# A nanobody against a DUF4258 domain-containing protein

Target, a DUF4258 domain-containing protein from Planctomycetia (possibly one domain of it): MPWFEFFWTPEIEQHVAEHGVTVEQFEYVVMTSVAREFSHSNSQNTVAKGYDQTGRWLICVYEMIDTMTVLPVTAYEPTEE

Starting nanobody (VHH): QVQLVESGGGVVQPGRSLRLSCAASGFTSDNAIMGWYRQAPGKQRELVAYISSRGGSTRYADSVKGRFTISRDNSKNTMYLQMNSLKPEDTAVYYCARLDFDGDPKRYWGQGTQVTVSS

Here is the predicted structure of the unmutated complex.
């Protein structure tokens, strides 16, 4: 594990889709990432970095809203070589 | 200017009810998730409930399920938290939160309203 529930809403799903990221890609990266960074600031965000199922490098930003539940916030493919 | 203003907090006896309101002003879109957080003295801020922009999706902390109900009325730009069967452990400052999805996601906080449950 990790093993998570994801709290998707239409707003979040639409937002990540505007960056070319599907629900499945987001969830895969969050569940398989070995590189997670939690912000100690007021943002409460966690950043997971990893490759999706197709080999794209993604940054997925989320908040843990309880011990097992992820609130997705944003995702993007960084503009790097 | 954007603003979130909480109201409805107070001192009540265990088993009683309160209804919190969060009035939003200055926001140009309804494309936002809204929610309630709470913070008890000496503890970290915790999620209480979230609600989607149209109200069709809600999420509650396990400690409040079955007792609290989140709702919103977009015609009044106001979100509500109905708190029934209040317990001393619900004592906290309750904060309204808004997460906007116009452009880069931005999170906004209200000033907080105190809820005290004590006999």
């Amino acid at each position: 594990m990790p093993w998570f529930e994801f709290f998707w809403t239409p707003e979040i799903e639409q937002h990540v889709a505007e960056h070319g990221v599907t629900v499945e890609q987001f969830e895969y990266v969050v569940m398989t990432s070995v590189a997670r960074e939690f912000s100690h600031s007021n943002s409460q965000n966690t950043v997971a970095k990893g490759y999706d199922q197709t080999g794209r490098w993604l940054i997925c930003v989320y908040e843990m809203i309880d011990t097992m539940t992820v609130l997705p916030v944003t995702a993007y493919e960084p503009t790097e070589e | 200017q954007v603003q979130l203003v909480e109201s409805g907090g107070g001192v009540v006896q265990p088993g009683r009810s309160l209804r919190l309101s969060c009035a939003a002003s200055g926001f140009t879109s309804d494309n936002a998730i809204m929610g309630w957080y709470r913070q008890a003295p000496g503890k970290q801020r915790e999620l209480v409930a979230y609600i989607s922009s149209r109200g069709g999706s809600t999420r509650y902390a396990d400690s409040v399920k079955g007792r609290f109900t989140i709702s919103r009325d977009n015609s009044k730009n106001t979100m509500y938290l109905q708190m029934n069967s209040l317990k001393p452990e619900d004592t906290a400052v309750y904060y309204c939160a808004r997460l906007d999805f116009d452009g880069d996601p931005k999170r906004y906080w209200g000033q907080g309203t105190q809820v005290t449950v004590s006999s």

All structures and binding outcomes here come from computation, not measurement. Residues are numbered sequentially along each chain, not by an antibody scheme.

The target's site spans a helix (P10, E11, I12, H15), strand residues (E63, L71, V73, T74) and loops around F7, T9, Q44 and I65. The binder's CDR2 reaches target F7, T9, E11 and I65, CDR1 meets T9 and L71, and CDR3 lies against the helix and V73. Binder R107 and framework Y37 both engage target E63. Each variant is built on the working design, the best so far, and compared with it.

## CDR3 at target H15, V73 and T74

P105→K replaces a CDR3 proline that rests against target H15, V73 and T74. Modeling suggests that the binder loses affinity, so P105 stays. The variant cannot be placed reliably on the target. A long, charged side chain may be a poor substitute for a compact, nonpolar ring here.

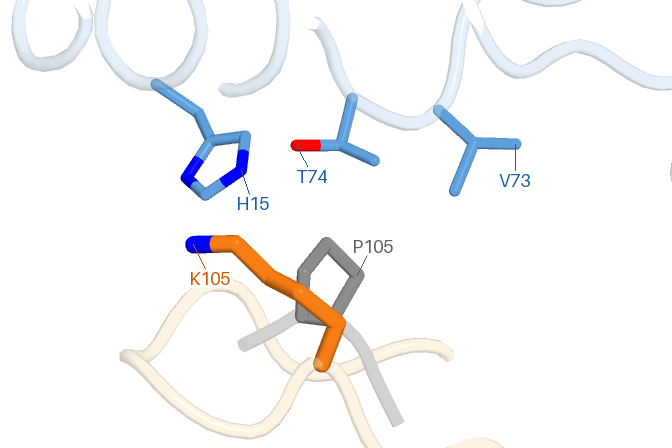
P105→K laid onto the earlier pose near H15, V73 and T74, with the old side chain gray, the new one orange and target residues blue. Only one of the repeated predictions is pictured each time, with dashes for its possible hydrogen bonds; only those that persist from model to model count as bonds in the text.

D104→T + P105→Y changes the same proline along with its neighbor, an aspartate with no consistent target contact. For this variant, we'd expect weaker binding than the working design's, and neither swap is kept. No dependable binding geometry emerges. Tyrosine may be too bulky for the patch, though its effect cannot be separated from that of the threonine.

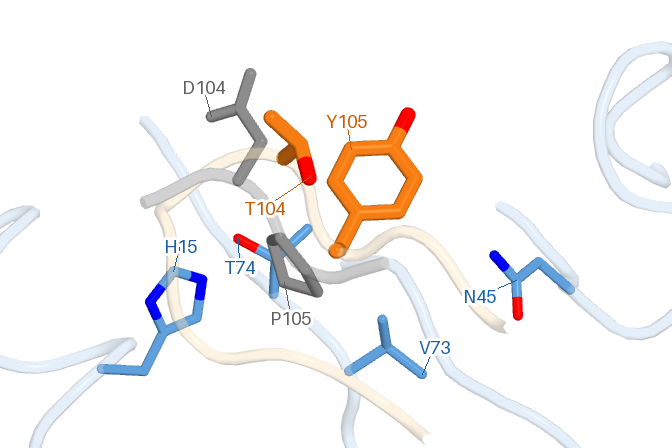
D104→T + P105→Y with target H15, N45, V73 and T74.

## Around target T9, E11 and E63

S53→L replaces a CDR2 serine that lies against target E11 and hydrogen-bonds to it through both side chain and backbone. With this swap, predicted binding is better, and L53 enters the working design. Leucine keeps only the backbone bond, but binder S52 gains a hydrogen bond to E11, and binder R54 now leans on E11 and bonds to it through the backbone. Binder S57 eases away from target F7. The benefit plausibly comes from the loop settling around the glutamate, since leucine itself adds no contact.

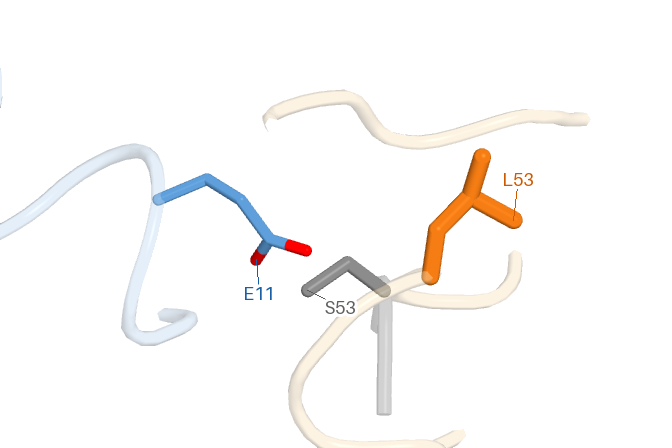
S53→L beside target E11.

S57→T + R107→I alters a CDR2 serine that grazes target T9 and a CDR3 arginine that hydrogen-bonds to target N45 and forms a salt bridge with E63. If both swaps were made, binding would be expected to suffer, so the working design stands. T57 reaches target F7, but I107 only brushes N42 and S43, and binder W109 loses target Q44. Removing the charge pair with E63 is a likely cost, although neither swap is tested alone.

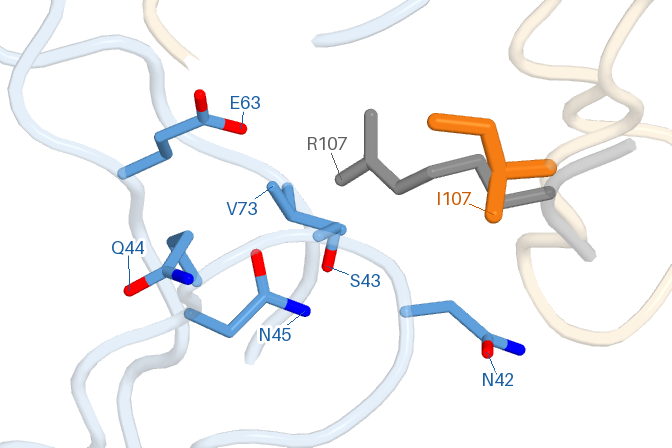
R107→I with target N42, S43, Q44, N45 and E63.

A32→D puts an acid in place of a CDR1 alanine that just reaches target E11. The swap is predicted to make binding weaker and is dropped. D32 is still in only marginal contact with E11, while binder N31 gains contact with E11 and binder R54 bonds to target Q14. Repulsion between the nearby carboxylates may outweigh those additions.

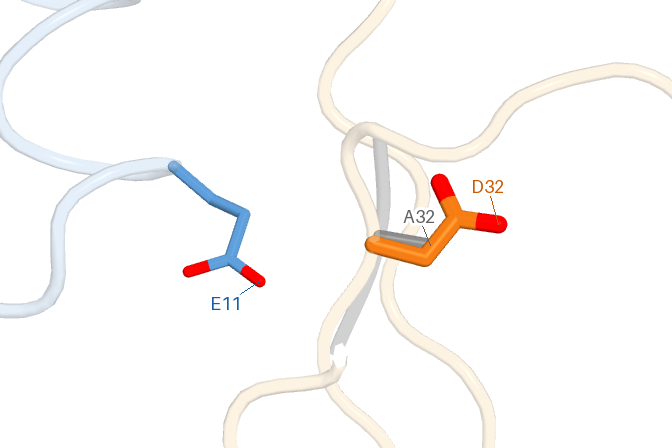
A32→D beside target E11.

G55→W adds a large ring at a CDR2 glycine that skims target P10 and E11. The computed result is weaker binding, and G55 stays. Tryptophan does settle against P10, so the contacts alone don't explain the loss. The turn may depend on backbone angles that glycine adopts most easily.

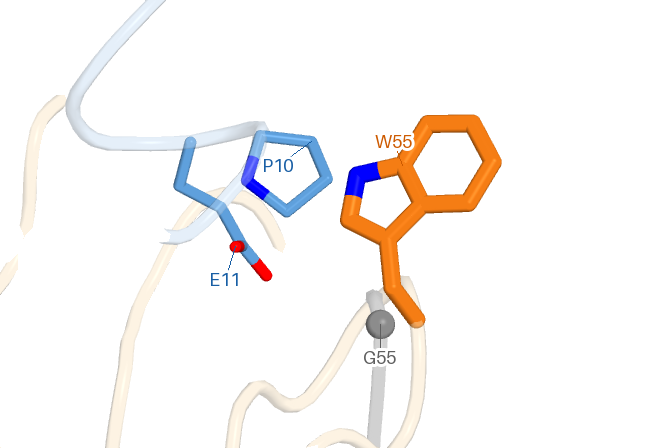
G55→W with target P10 and E11.

S52→R replaces the CDR2 serine that sits against target T9 and hydrogen-bonds to E11. Modeling suggests a large loss of affinity, and the swap is discarded. There is no trustworthy model of the complex to inspect. Arginine could in principle pair with glutamate, but there may be room here only for a small side chain.

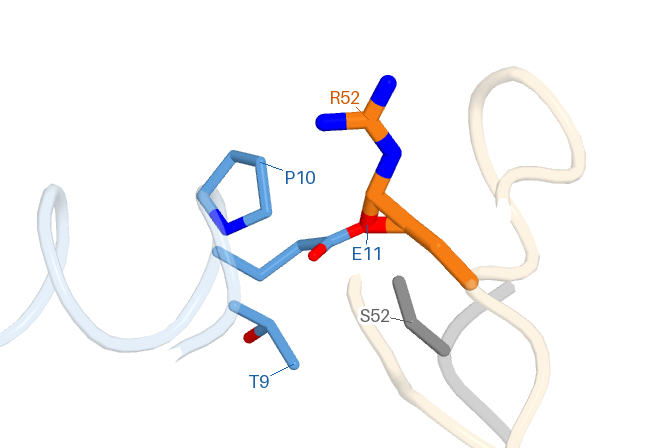
S52→R with target T9, P10 and E11.

I33→P changes the CDR1 isoleucine that contacts target T9 and L71. For this variant, we'd expect far weaker binding than the working design's, so I33 remains. The binder's placement becomes uncertain. Proline has less nonpolar reach, lacks a backbone NH and restricts the chain, so it could disturb both the packing and the loop's shape.

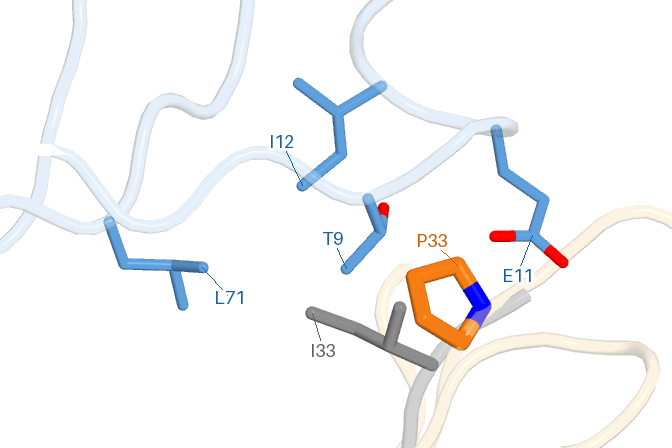
I33→P with target T9, E11, I12 and L71.

Y50→F + S52→W removes the hydroxyl from a CDR2 tyrosine lying on target L71 and enlarges the serine at target T9 and E11. With both swaps, predicted binding is much poorer, and neither is kept. The new contacts cannot be read with confidence. Crowding by tryptophan would fit the S52→R result, but Y50→F may contribute too.

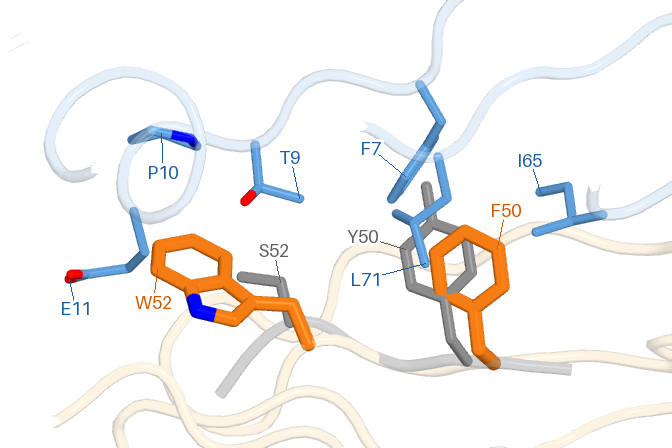
Y50→F + S52→W with target F7, T9, E11, I65 and L71.

S52→T + R59→A adds a methyl group to that serine and shortens a CDR2 arginine that lies across target F7, I65 and T69 and hydrogen-bonds to T69. If these swaps were made, modeled binding would be severely compromised, so both are left out. No convincing bound arrangement appears. Threonine's branch may crowd T9 despite the retained hydroxyl, alanine may leave F7 and I65 uncovered, or both.

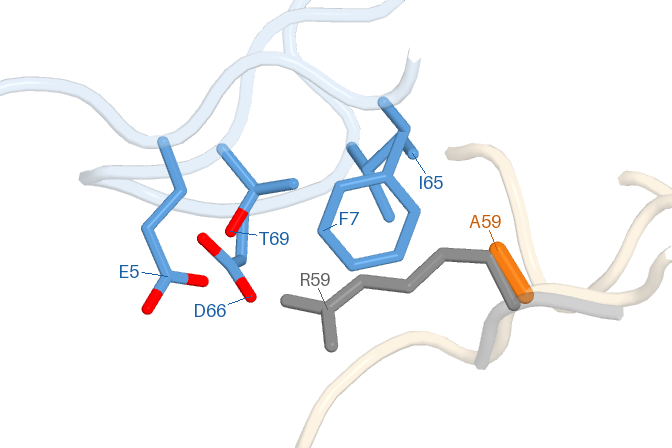
R59→A with target E5, F7, I65, D66 and T69.

## CDR3 and CDR2 along the target helix

F101→Q replaces the CDR3 phenylalanine nestled against target E11, I12 and H15. The swap is predicted to make binding far weaker, and F101 stays. The variant has no well-defined position on the target. A flexible, polar amide probably cannot cover this face of the helix as a flat, hydrophobic ring does.

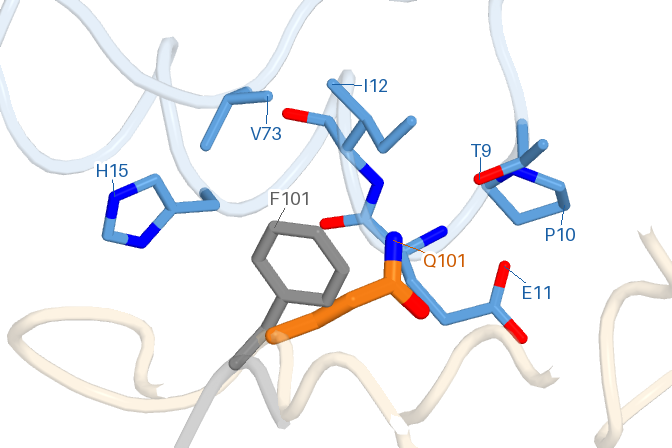
F101→Q laid onto the earlier pose, with target E11, I12, H15 and V73.

S52→Q puts a longer, neutral hydrogen-bonding group at the serine that meets target T9 and E11. The computed result is much weaker binding, so S52 is retained. The model leaves the complex unresolved. Arginine, tryptophan, threonine and glutamine differ in chemistry but are all larger than serine, which points to limited space, with the two single swaps as the clearest evidence.

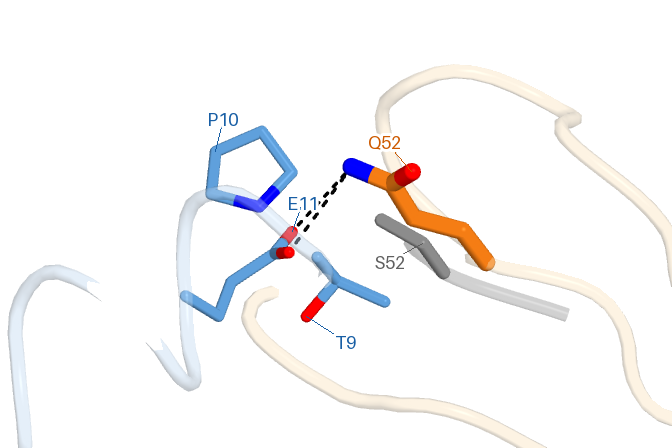
S52→Q with target T9, P10 and E11.

P105→R brings a long, positive side chain to the proline's place against target H15, V73 and T74. Modeling suggests that affinity falls sharply, and the swap is set aside. No reliable contacts can be assigned. As with lysine and tyrosine, excess size is a plausible cause.

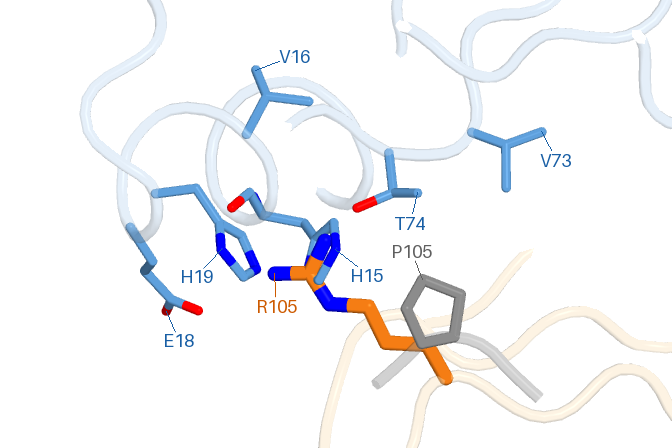
P105→R laid onto the earlier pose, with target H15, E18, H19, V73 and T74.

R54→I + P105→A replaces the CDR2 arginine that leans on target E11 and bonds to it through the backbone, and trims the proline at target H15, V73 and T74. For this variant, we'd expect stronger binding than the working design's, and both swaps are carried forward. I54 preserves the E11 contacts, which evidently need no positive charge. A105 touches the proline's former partners only lightly, and binder Y50 gains a hydrogen bond to target E63. Alanine may let CDR3 sit more comfortably, or isoleucine may suit CDR2 better; the credit cannot be divided.

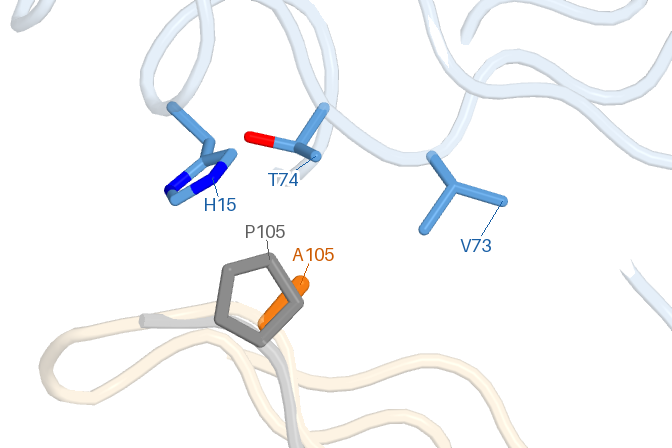
P105→A with target H15, V73 and T74.

## CDR3 and the CDR2 flank at target F7

S57→K + R107→G changes a serine at the fringe of target F7 and T9, and removes the arginine side chain that contacts target Q44, bonds to N45 and pairs with E63. With these swaps, predicted binding is poorer, and neither is adopted. K57 lies against target F7 and bonds to the backbone of W8, but G107 makes no lasting contact. Binder Y50 loses its bond to target E63, and binder W109 loses Q44. As in the variant carrying I107, the missing salt bridge may cost more than position 57 recovers.

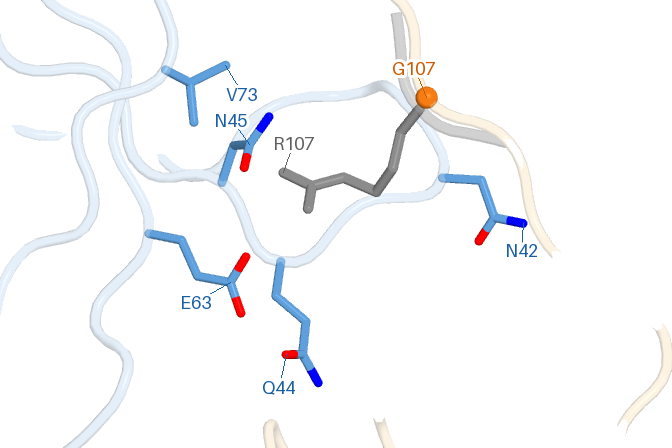
R107→G with target N42, Q44, N45, E63 and V73.

A105→V enlarges the alanine that lightly meets target H15, V73 and T74. If this swap were made, binding would be expected to weaken, so A105 stays. Valine makes fuller contact with H15, but binder Y50 loses its bond to target E63 and binder R59 its salt bridge with target D66. Even modest extra bulk here may shift how the binder sits.

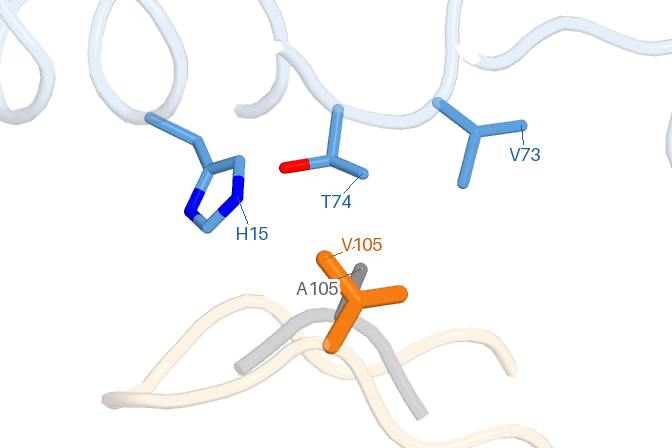
A105→V with target H15, V73 and T74.

F101→H + R107→S changes both the ring on target E11, I12 and H15 and the arginine at target Q44, N45 and E63. The pair is predicted to make binding far weaker and is not kept. The binder finds no clear docking position. Histidine is smaller and more polar than phenylalanine, and serine cannot form a salt bridge, so either swap could be responsible.

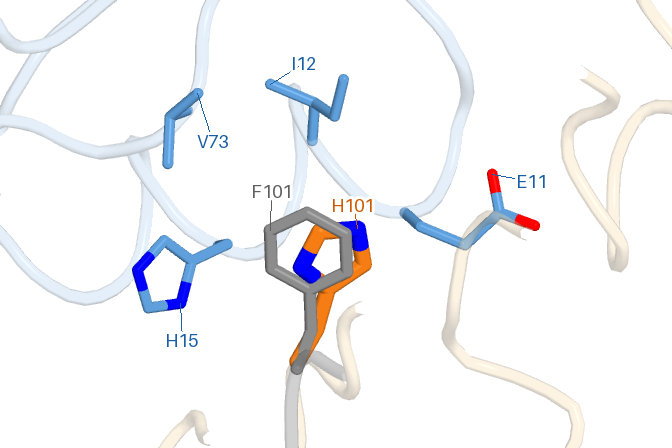
F101→H laid onto the earlier pose, with target E11, I12, H15 and V73.

R59→T shortens the CDR2 arginine that, in the working design, forms salt bridges with target E5 and D66, covers F7, I65 and T69, and hydrogen-bonds to T69. The computed result is tighter binding, and T59 joins the working design. Threonine keeps only the packing against F7 and I65. Binder L47 gains contact with target E63 and binder I54 with P10, while binder Y50 loses its bond to E63 and binder R107 its contact with Q44. With so much polar contact gone, the gain has no obvious explanation. Perhaps a compact side chain covers the nonpolar patch at less cost in flexibility and lost hydration.

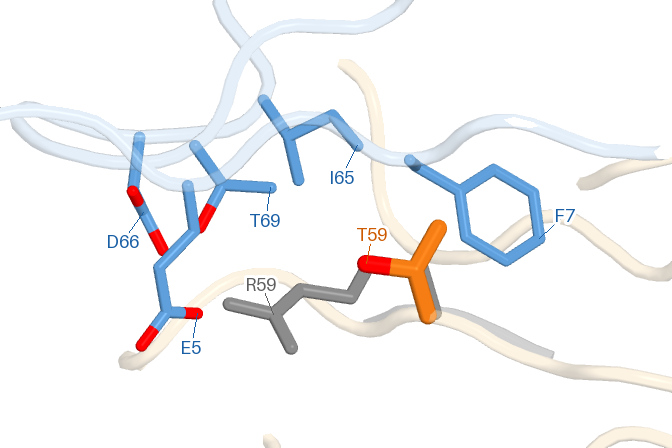
R59→T with target E5, F7, I65, D66 and T69.

## The whole interface

The best design overall carries S53→L + R54→I + R59→T + P105→A: QVQLVESGGGVVQPGRSLRLSCAASGFTSDNAIMGWYRQAPGKQRELVAYISLIGGSTTYADSVKGRFTISRDNSKNTMYLQMNSLKPEDTAVYYCARLDFDGDAKRYWGQGTQVTVSS

It is predicted to bind far better than the starting nanobody, with moderate confidence in the modeled interface.

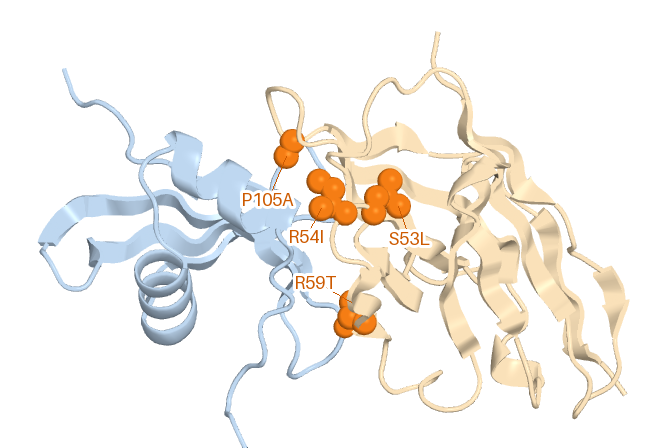
The final complex, with the target pale blue, the binder pale orange and side chains that differ from the start as orange spheres.

The predictions favor a CDR2 that holds target E11 through a small serine at 52 and backbone hydrogen bonds at 53 and 54, where aliphatic side chains are accepted. They also favor hydrophobic cover from binder I33 on target T9 and L71, and from binder F101 on the helix at I12 and H15. Binder R107 appears to be worth keeping for its salt bridge with target E63, though it is only ever changed alongside another residue. Compact side chains do best at binder positions 59 and 105: threonine against target F7 and I65, and alanine against V73.

The predictions argue against enlarging binder positions 52 or 105, and against tryptophan at 55, proline at 33, a polar side chain at 101 or an acid at 32 beside target E11. On this surface they seem to reward close fit more than added bulk or charge.